Engineer: An arginine stands beside a hydrophobic patch on a helix of our target, the bacterial phosphate-specific transport system accessory protein PhoU.

The target sequence: MRDAFHEDLDKISDSLVEMTRLVGSAMSRATTALLDSDLGLAEGVIENDVQIDAIRDDIDEMAVQLIAQQQPVATDLRIVVTALHMASSLERMGDLAEHVAKVARLRYPHKAVPPQANATIVEMAQIAERLVAQAGSIIAAKDVDGAEALHADDDEMDRLHRDMFVLLVDEGWEGGTESAIDVTLLARYFERFADHAVSVARQVAYLVTGEWEHKRRVGAPA

The starting nanobody: QVQLQESGGGLVQAGGSLRLSCAGSGRFSGIITMAWFRQAPGKEREFVSSISLDDGITVYRDSVKGRFTIARDNAANAVYLQMNSLKPEDTAVYYCAAIDEEPASAYWGQGTQVTVSS

Structure prediction before any mutation:
């Protein structure tokens, strides 16, 4: 029955929304630990990563049971595969938040981010947190077109990533080699986190509709 | 775990060229970036160039942009630094680094001396 399929898919979607919330919280707390050199908070983020992994495992199990019991074909199977890709991306985002927290822990009691890079890191973190929150809202609202609103922040994240390298290659860089490596890794973690959030949001159209042929009707005639 | 060996340094006159090589061995599964750093006498080690192993994006210190080219061997864990139009200011020990995606893990080679005479 298609009612049973949609009910099971709604359970998976609810778990995806919960993943976005946990991943967003993890990145917010990791960033705070990084900027404030807060060891306890950093260790809390690292320890709580198992929560995100557990939801991913639950989604995988729900998808297997859905396939075994309802034998979806064509469009419906594509929808289930899309949900699995979204869950994989969200788990990866949790790993990236954990990496940020590990940098904070490793450099404790010193701050990993030198003064020259601080403003850029703060802006990247704010964009990352905003993008994952928006991805969660798009999933929850089943907002087929919602990902279009994310392109400005995605472009700004790319600009900030390039700005970080401008700082590192400048003759006036005073952070030293260790900080240059740390900042390079941090910028990569934030940029990849944002890329995954945008990808998750873009996949909501497929998660909701599952229709390939109907993509063309989205475009306005003019 | 990761071992890096530089080669190709030496003495060259200003305006000349050298090609540095960095051969990597060991467990490379987490390495995301290969980079060159250099250290002139009495100065701190500074970034020269890097290449991302997943997308091939290259980054150069402003003072070497247009003169130096970093490249990787797609079949090996190796990177090269082609250094053209060398200046006395390029005189330094050049170090290869492999940057792990796990935080705080950078692996360093022993360094190779580059000396550019006037």
């Amino acid at each position: 029955m298609r009612d049973a399929f949609h009910e099971d898919l709604d359970k998976i979607s609810d778990s995806l929304v919960e993943m976005t919330r946990l991943v967003g919280s993890a990145m917010s707390r990791a960033t705070t630990a990084l900027l404030d050199s807060d060891l306890g908070l950093a260790e809390g983020v690292i320890e709580n990563d198992v929560q995100i992994d557990a939801i991913r495992d639950d989604i995988d199990e729900m998808a297997v049971q859905l396939i075994a019991q309802q034998q979806p074909v064509a469009t419906d199977l594509r929808i289930v595969v899309t949900a699995l890709h979204m869950a994989s991306s969200l788990e990866r985002m949790g790993d990236l938040a954990e990496h940020v927290a590990k940098v904070a822990r490793l450099r404790y009691p010193h701050k990993a981010v030198p003064p020259q890079a601080n403003a850029t890191i703060v802006e990247m973190a704010q964009i990352a947190e905003r993008l994952v929150a928006q991805a969660g809202s798009i999933i929850a609202a089943k907002d087929v077109d919602g990902a279009e609103a994310l392109h400005a922040d995605d472009d700004e994240m790319d600009r900030l990533h390039r700005d970080m390298f401008v700082l590192l290659v400048d003759e006036g860089w005073e952070g030293g080699t260790e900080s240059a490596i740390d900042v390079t890794l941090l910028a990569r973690y934030f940029e990849r986190f944002a890329d995954h959030a945008v990808s998750v949001a873009r996949q909501v159209a497929y998660l909701v509709t599952g229709e390939w042929e109907h993509k063309r009707r989205v475009g306005a005639p003019a | 775990q990761v071992q890096l060996q530089e080669s190709g340094g030496g003495l060259v006159q200003a305006g000349g060229s050298l090609r540095l090589s960095c051969a990597g061995s060991g467990r490379f599964s987490g390495i995301i970036t290969m980079a060159w750093f250099r250290q002139a006498p009495g100065k701190e080690r500074e970034f020269v160039s890097s290449i991302s192993l997943d997308d091939g994006i290259t980054v150069y210190r402003d003072s070497v942009k247009g003169r130096f080219t970093i490249a990787r061997d797609n079949a090996a864990n190796a990177v090269y630094l082609q250094m053209n139009s060398l200046k006395p200011e390029d005189t330094a020990v050049y170090y290869c680094a492999a940057i792990d995606e796990e935080p705080a893990s950078a692996y360093w080679g022993q360094g190779t001396q580059v000396t550019v005479s006037s």

How do they meet?

Analyst: That arginine is R188, numbering each chain sequentially rather than by an antibody scheme. The nanobody's CDR loops gather around it and reach PhoU's H99 to L106 stretch, while its framework meets PhoU's V169, E171, T177 and I181. Structures and binding effects alike are computed from a model's assessment of the interface, not measured.

Engineer: What does the nanobody mutant I32→D + D54→N do, in CDR1 and CDR2?

Analyst: The predicted effect is neutral, so the start remains the current lead. D32 trades packing against PhoU's L185 and R188 for a salt bridge to R188, while N54 gives up bridges to R188 and R192. Moving the negative charge may roughly balance out.

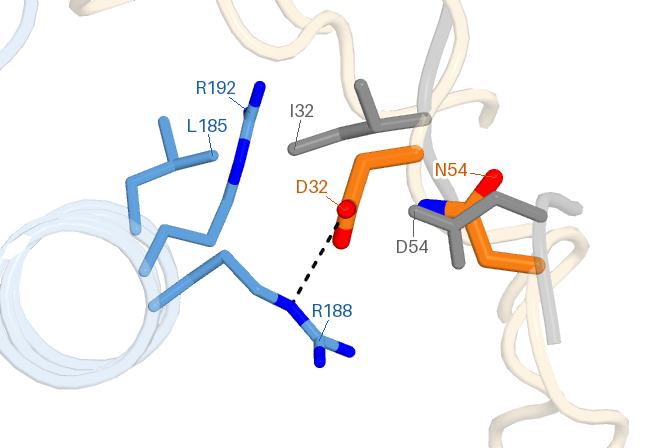
I32→D + D54→N near L185, R188 and R192, with old side chains gray, new ones orange and target residues blue. Dashes in these pictures mark polar contacts in a single prediction; the text counts only contacts that most of the models share.

Engineer: And I32→F + V59→H, in the same loops?

Analyst: This is a far better predicted binder and becomes the current lead. F32 keeps PhoU's L185 and R188 and adds T184, plausibly because a broad ring covers more of the helix. H59 lies against PhoU's F165, as valine did. Nearby salt bridges also rearrange, and neither edit can take sole credit.

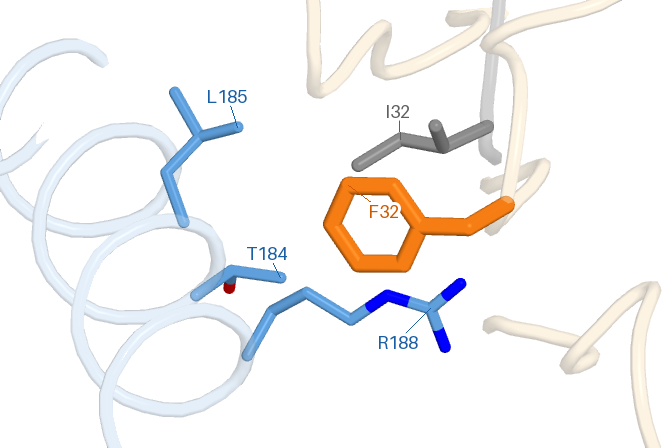
I32→F beside PhoU's T184, L185 and R188.

Engineer: From there, what about F32→Y + E101→A?

Analyst: The predicted effect is strongly negative. Y32 hydrogen-bonds to the backbone of PhoU's T184 but leaves L185. In CDR3, A101 retains a backbone hydrogen bond to PhoU's Y189 but cannot pair with R188 and R192 as glutamate does. Either loss could matter.

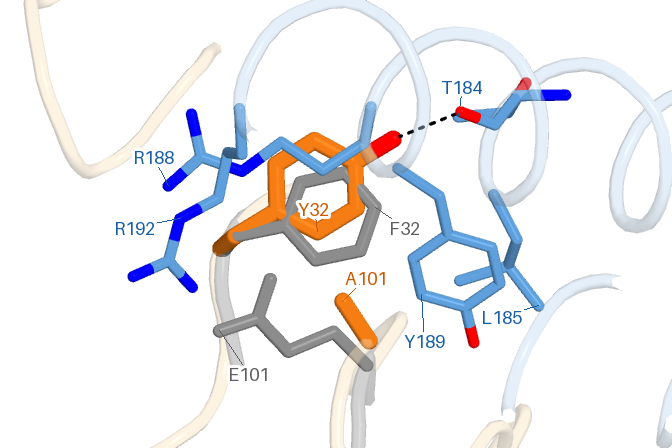
F32→Y + E101→A with PhoU's T184, L185, R188, Y189 and R192.

Engineer: How does H59→V + A104→V fare?

Analyst: It is expected to reduce affinity sharply. V59 still meets PhoU's F165. In CDR3, A104 only grazes PhoU's V103, L185 and Y189, whereas V104 rests against H99. These contacts don't explain the drop.

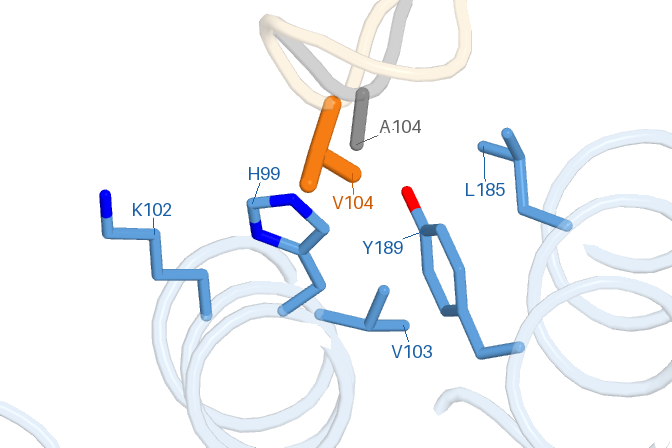
A104→V near PhoU's H99, K102 and V103.

Engineer: Suppose both edits are in CDR3: E102→L + A104→V.

Analyst: That mutant is a much poorer predicted binder. V104 settles against PhoU's V103 and L106, but L102 loses glutamate's contact with H99 and merely brushes L185 and Y189. Position 102 may prefer a polar side chain, though that edit isn't isolated.

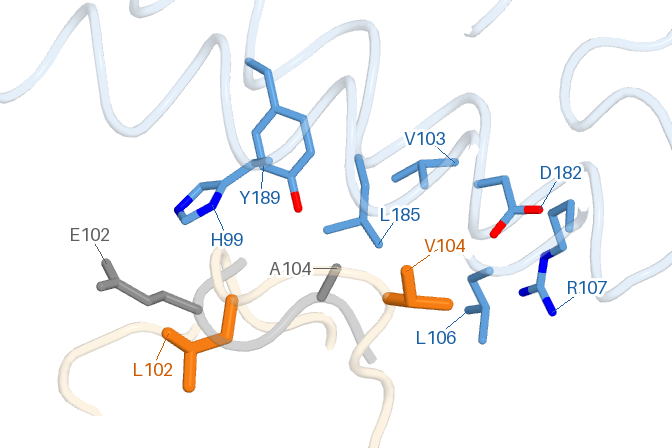
E102→L + A104→V among PhoU's H99, V103, L106, L185 and Y189.

Engineer: What happens with D54→W + S105→E?

Analyst: Predicted binding falls steeply. Tryptophan lies against PhoU's R188 but forfeits aspartate's salt bridge, while CDR3 position 105 skims PhoU's L185 either way. Packing may be a poor substitute for charge pairing here.

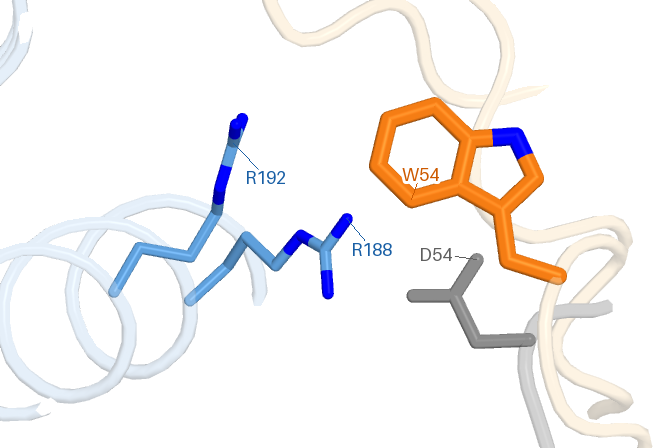
D54→W beside PhoU's R188 and R192.

Engineer: And H59→Y + E101→V?

Analyst: The predicted effect is negative. Y59 keeps the contact with PhoU's F165. V101, like alanine earlier, holds the backbone bond to PhoU's Y189 and loses the bridges to R188 and R192, again suggesting that the carboxylate matters.

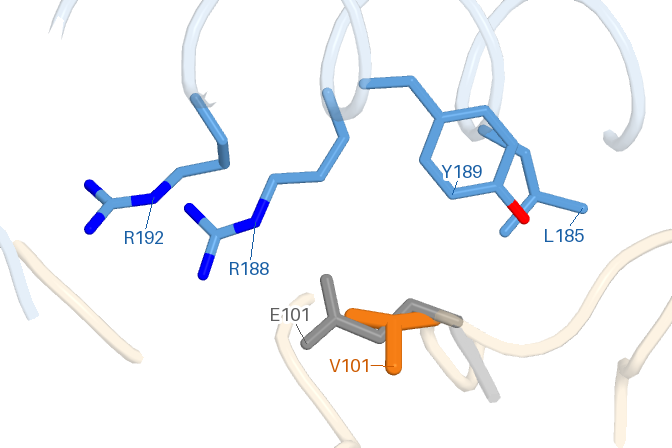
E101→V near PhoU's R188, Y189 and R192.

Engineer: What of T33→N + A104→V, in CDR1 and CDR3?

Analyst: Expected affinity is about the same, and the current lead stays. N33 lightly touches PhoU's T184, where threonine has no lasting contact, and V104 leans on PhoU's K102. Valine is thus tolerated at 104 in some combinations.

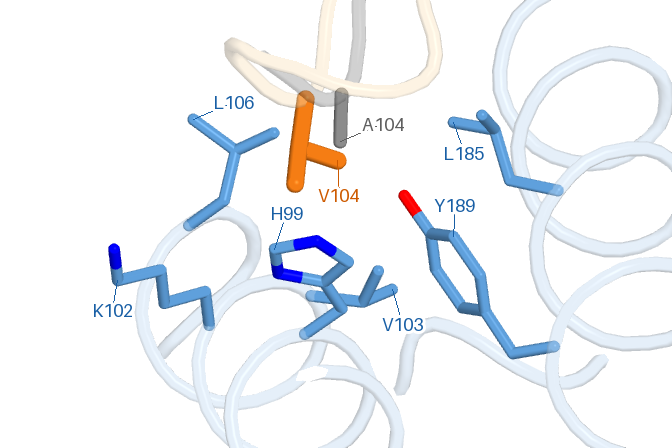
A104→V with PhoU's H99, K102, V103 and L106.

Engineer: How about I99→M + A106→V, at either end of CDR3?

Analyst: The predicted effect is neutral, so neither is kept. M99 holds PhoU's T184 but lets go of I181 and L185, while V106 meets I181 as alanine does. Both swaps preserve hydrophobic character, which may be why they are tolerated.

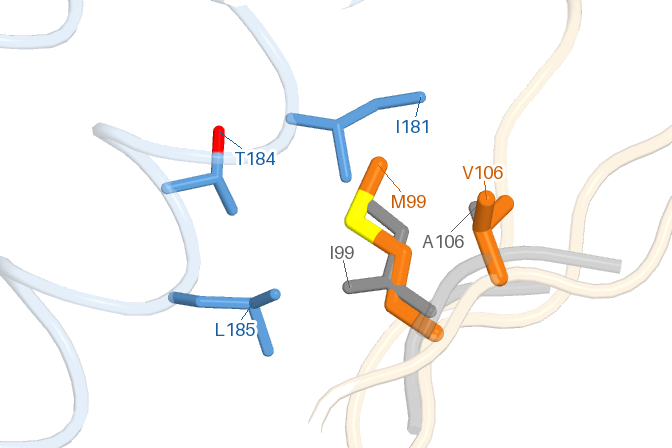
I99→M + A106→V beside PhoU's I181, T184 and L185.

Engineer: What does F32→M + D54→M give?

Analyst: A far poorer predicted binder. The nanobody cannot be placed reliably, so its new contacts are unknown. The edits remove both a ring and a charge that engage PhoU's R188, and flexible methionines may replace neither.

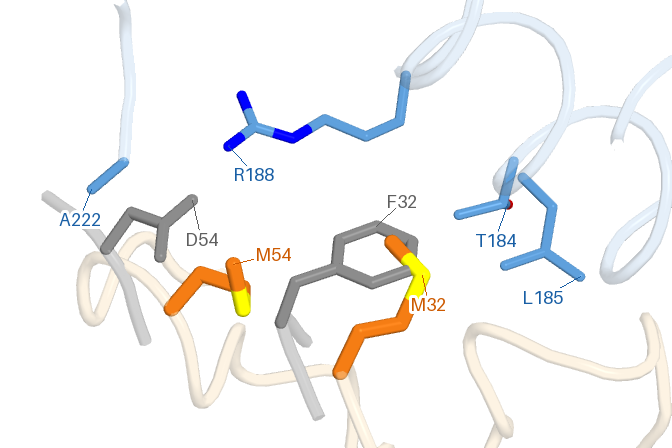
F32→M + D54→M with PhoU's T184, L185 and R188.

Engineer: And F32→R + D100→S?

Analyst: This is expected to reduce affinity greatly. R32 abandons the ring's packing and only grazes PhoU's R188, whose like charge may repel it. CDR3 position 100 stays at the fringe of PhoU's L185, and the nanobody's F37 and I99 lose some packing too.

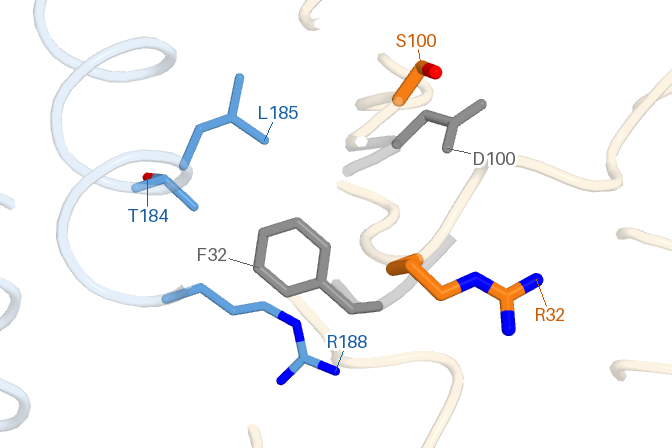
F32→R + D100→S near PhoU's T184, L185 and R188.

Engineer: At the same positions, what about F32→L + D100→W?

Analyst: The predicted effect is again strongly negative. L32 reaches PhoU's R188 but not T184 or L185, and W100 gains no real contact despite its bulk. The nanobody's E101 also loses its bridge to R188. Hydrophobicity alone seems insufficient at 32.

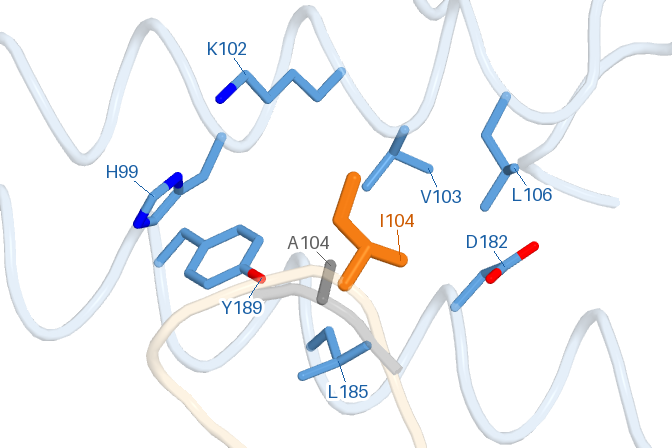
F32→L + D100→W beside PhoU's T184, L185 and R188.

Engineer: Where does D54→Q + A104→I land?

Analyst: Far below the current lead in predicted binding, with no trustworthy arrangement of the complex. Glutamine lacks the charge that pairs with PhoU's R188, and isoleucine might crowd CDR3, but both explanations are conjecture.

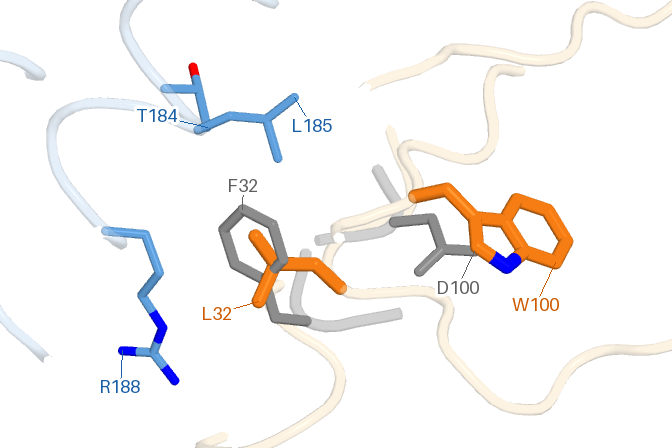
F32→L + D100→W beside PhoU's T184, L185 and R188.

Engineer: What about I99→T + S105→L?

Analyst: This mutant is a much poorer predicted binder, and its placement is too uncertain to read. In the current lead, I99 sits against PhoU's I181, T184 and L185, a largely nonpolar patch that small, polar threonine may cover badly. Leucine at 105 could also contribute.

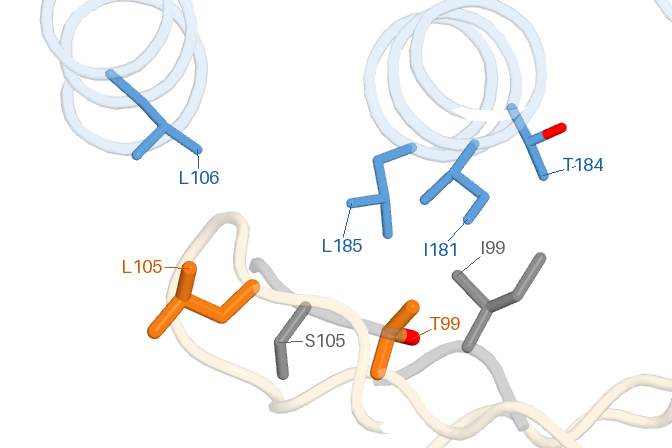
I99→T + S105→L with PhoU's L106, I181, T184 and L185.

Engineer: And T33→N + S52→D, in CDR1 and CDR2?

Analyst: The pair is expected to enhance affinity and joins the current lead. Neither old residue has a stable contact. N33 now brushes PhoU's F165 and T184, D52 approaches R188, and the nanobody's F37 gains PhoU's A180. Extra negative charge near the arginine may help, although D52 forms no salt bridge.

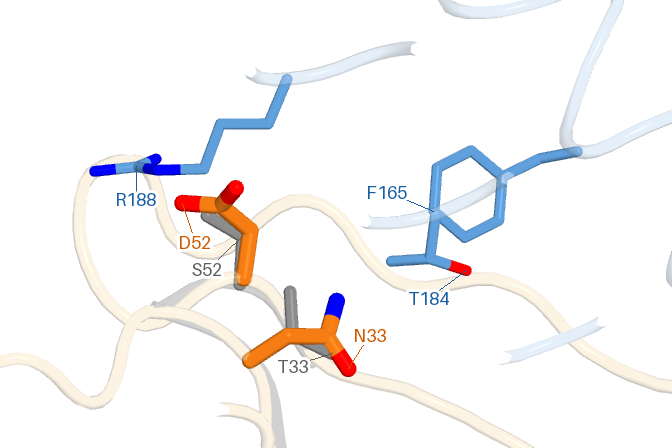
T33→N + S52→D near PhoU's F165, T184 and R188.

Engineer: On that background, what does H59→V + P103→A do?

Analyst: Predicted binding hardly changes, and the current lead stands. Valine takes histidine's place against PhoU's F165, and CDR3 position 103 has no steady partner before or after. Histidine appears dispensable here.

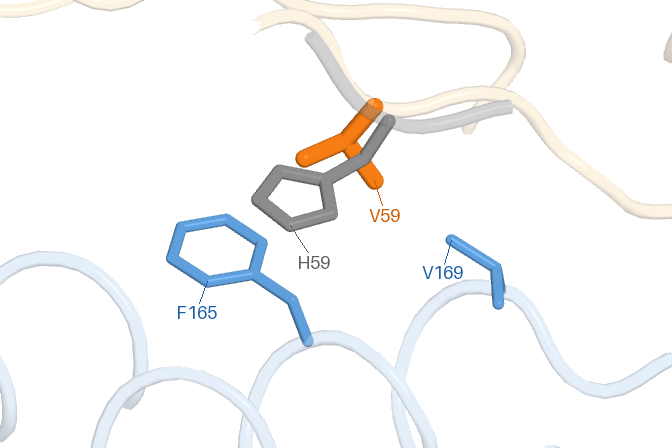
H59→V beside PhoU's F165 and V169.

Engineer: And P103→A + A104→V?

Analyst: The predicted effect is positive, and both edits are kept. A103 still has no steady partner, but V104 nestles against PhoU's H99, K102 and V103, where alanine makes only glancing contacts. Removing proline may let the loop seat the valine, though neither edit is isolated.

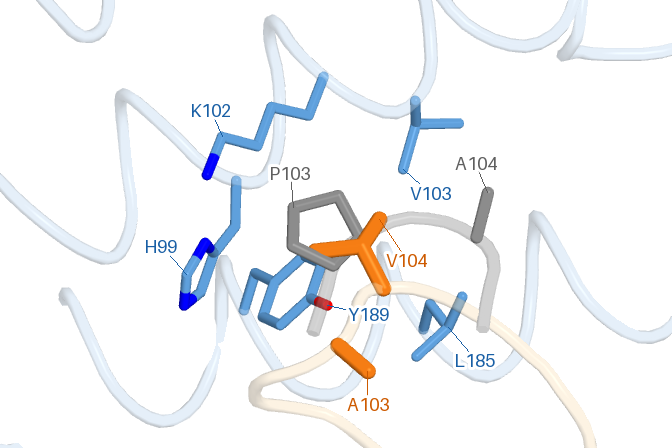
P103→A + A104→V near PhoU's H99, K102 and V103, with the old binder laid onto the new pose.

Engineer: Which design is best overall?

Analyst: The one carrying I32→F + T33→N + S52→D + V59→H + P103→A + A104→V, a far better predicted binder than the start, with a confidently modelled interface.

Its sequence: QVQLQESGGGLVQAGGSLRLSCAGSGRFSGIFNMAWFRQAPGKEREFVSSIDLDDGITHYRDSVKGRFTIARDNAANAVYLQMNSLKPEDTAVYYCAAIDEEAVSAYWGQGTQVTVSS

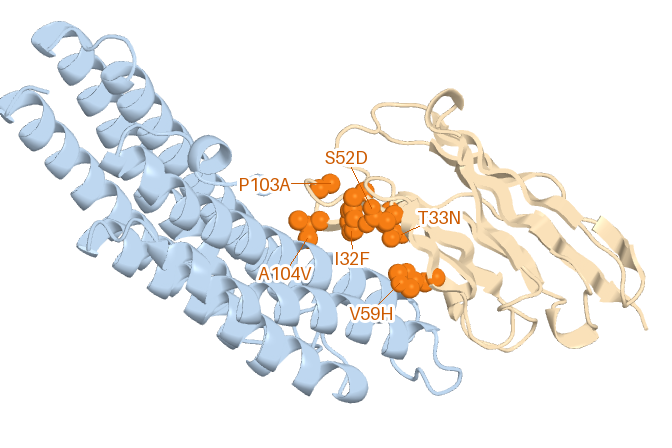
The final complex, with PhoU pale blue, the nanobody pale orange and side chains that differ from the start as orange spheres.

Engineer: So what does PhoU want from a binder?

Analyst: The predictions favor phenylalanine at nanobody position 32 and a sizeable hydrophobic residue at 99, covering PhoU's I181 to R188 stretch. They favor acidic side chains at 54 and 101, and perhaps 52, around PhoU's R188 and R192, with E102 reaching PhoU's R92 and H99. Valine suits 104 in the final setting, beside A103. The framework's F37, F47 and W108 supply further packing, and its R61 pairs with PhoU's E171.

Since the edits come in pairs, the cautions are inferences: avoid replacing F32, removing the charge at 54, 101 or 102, or making 99 small and polar.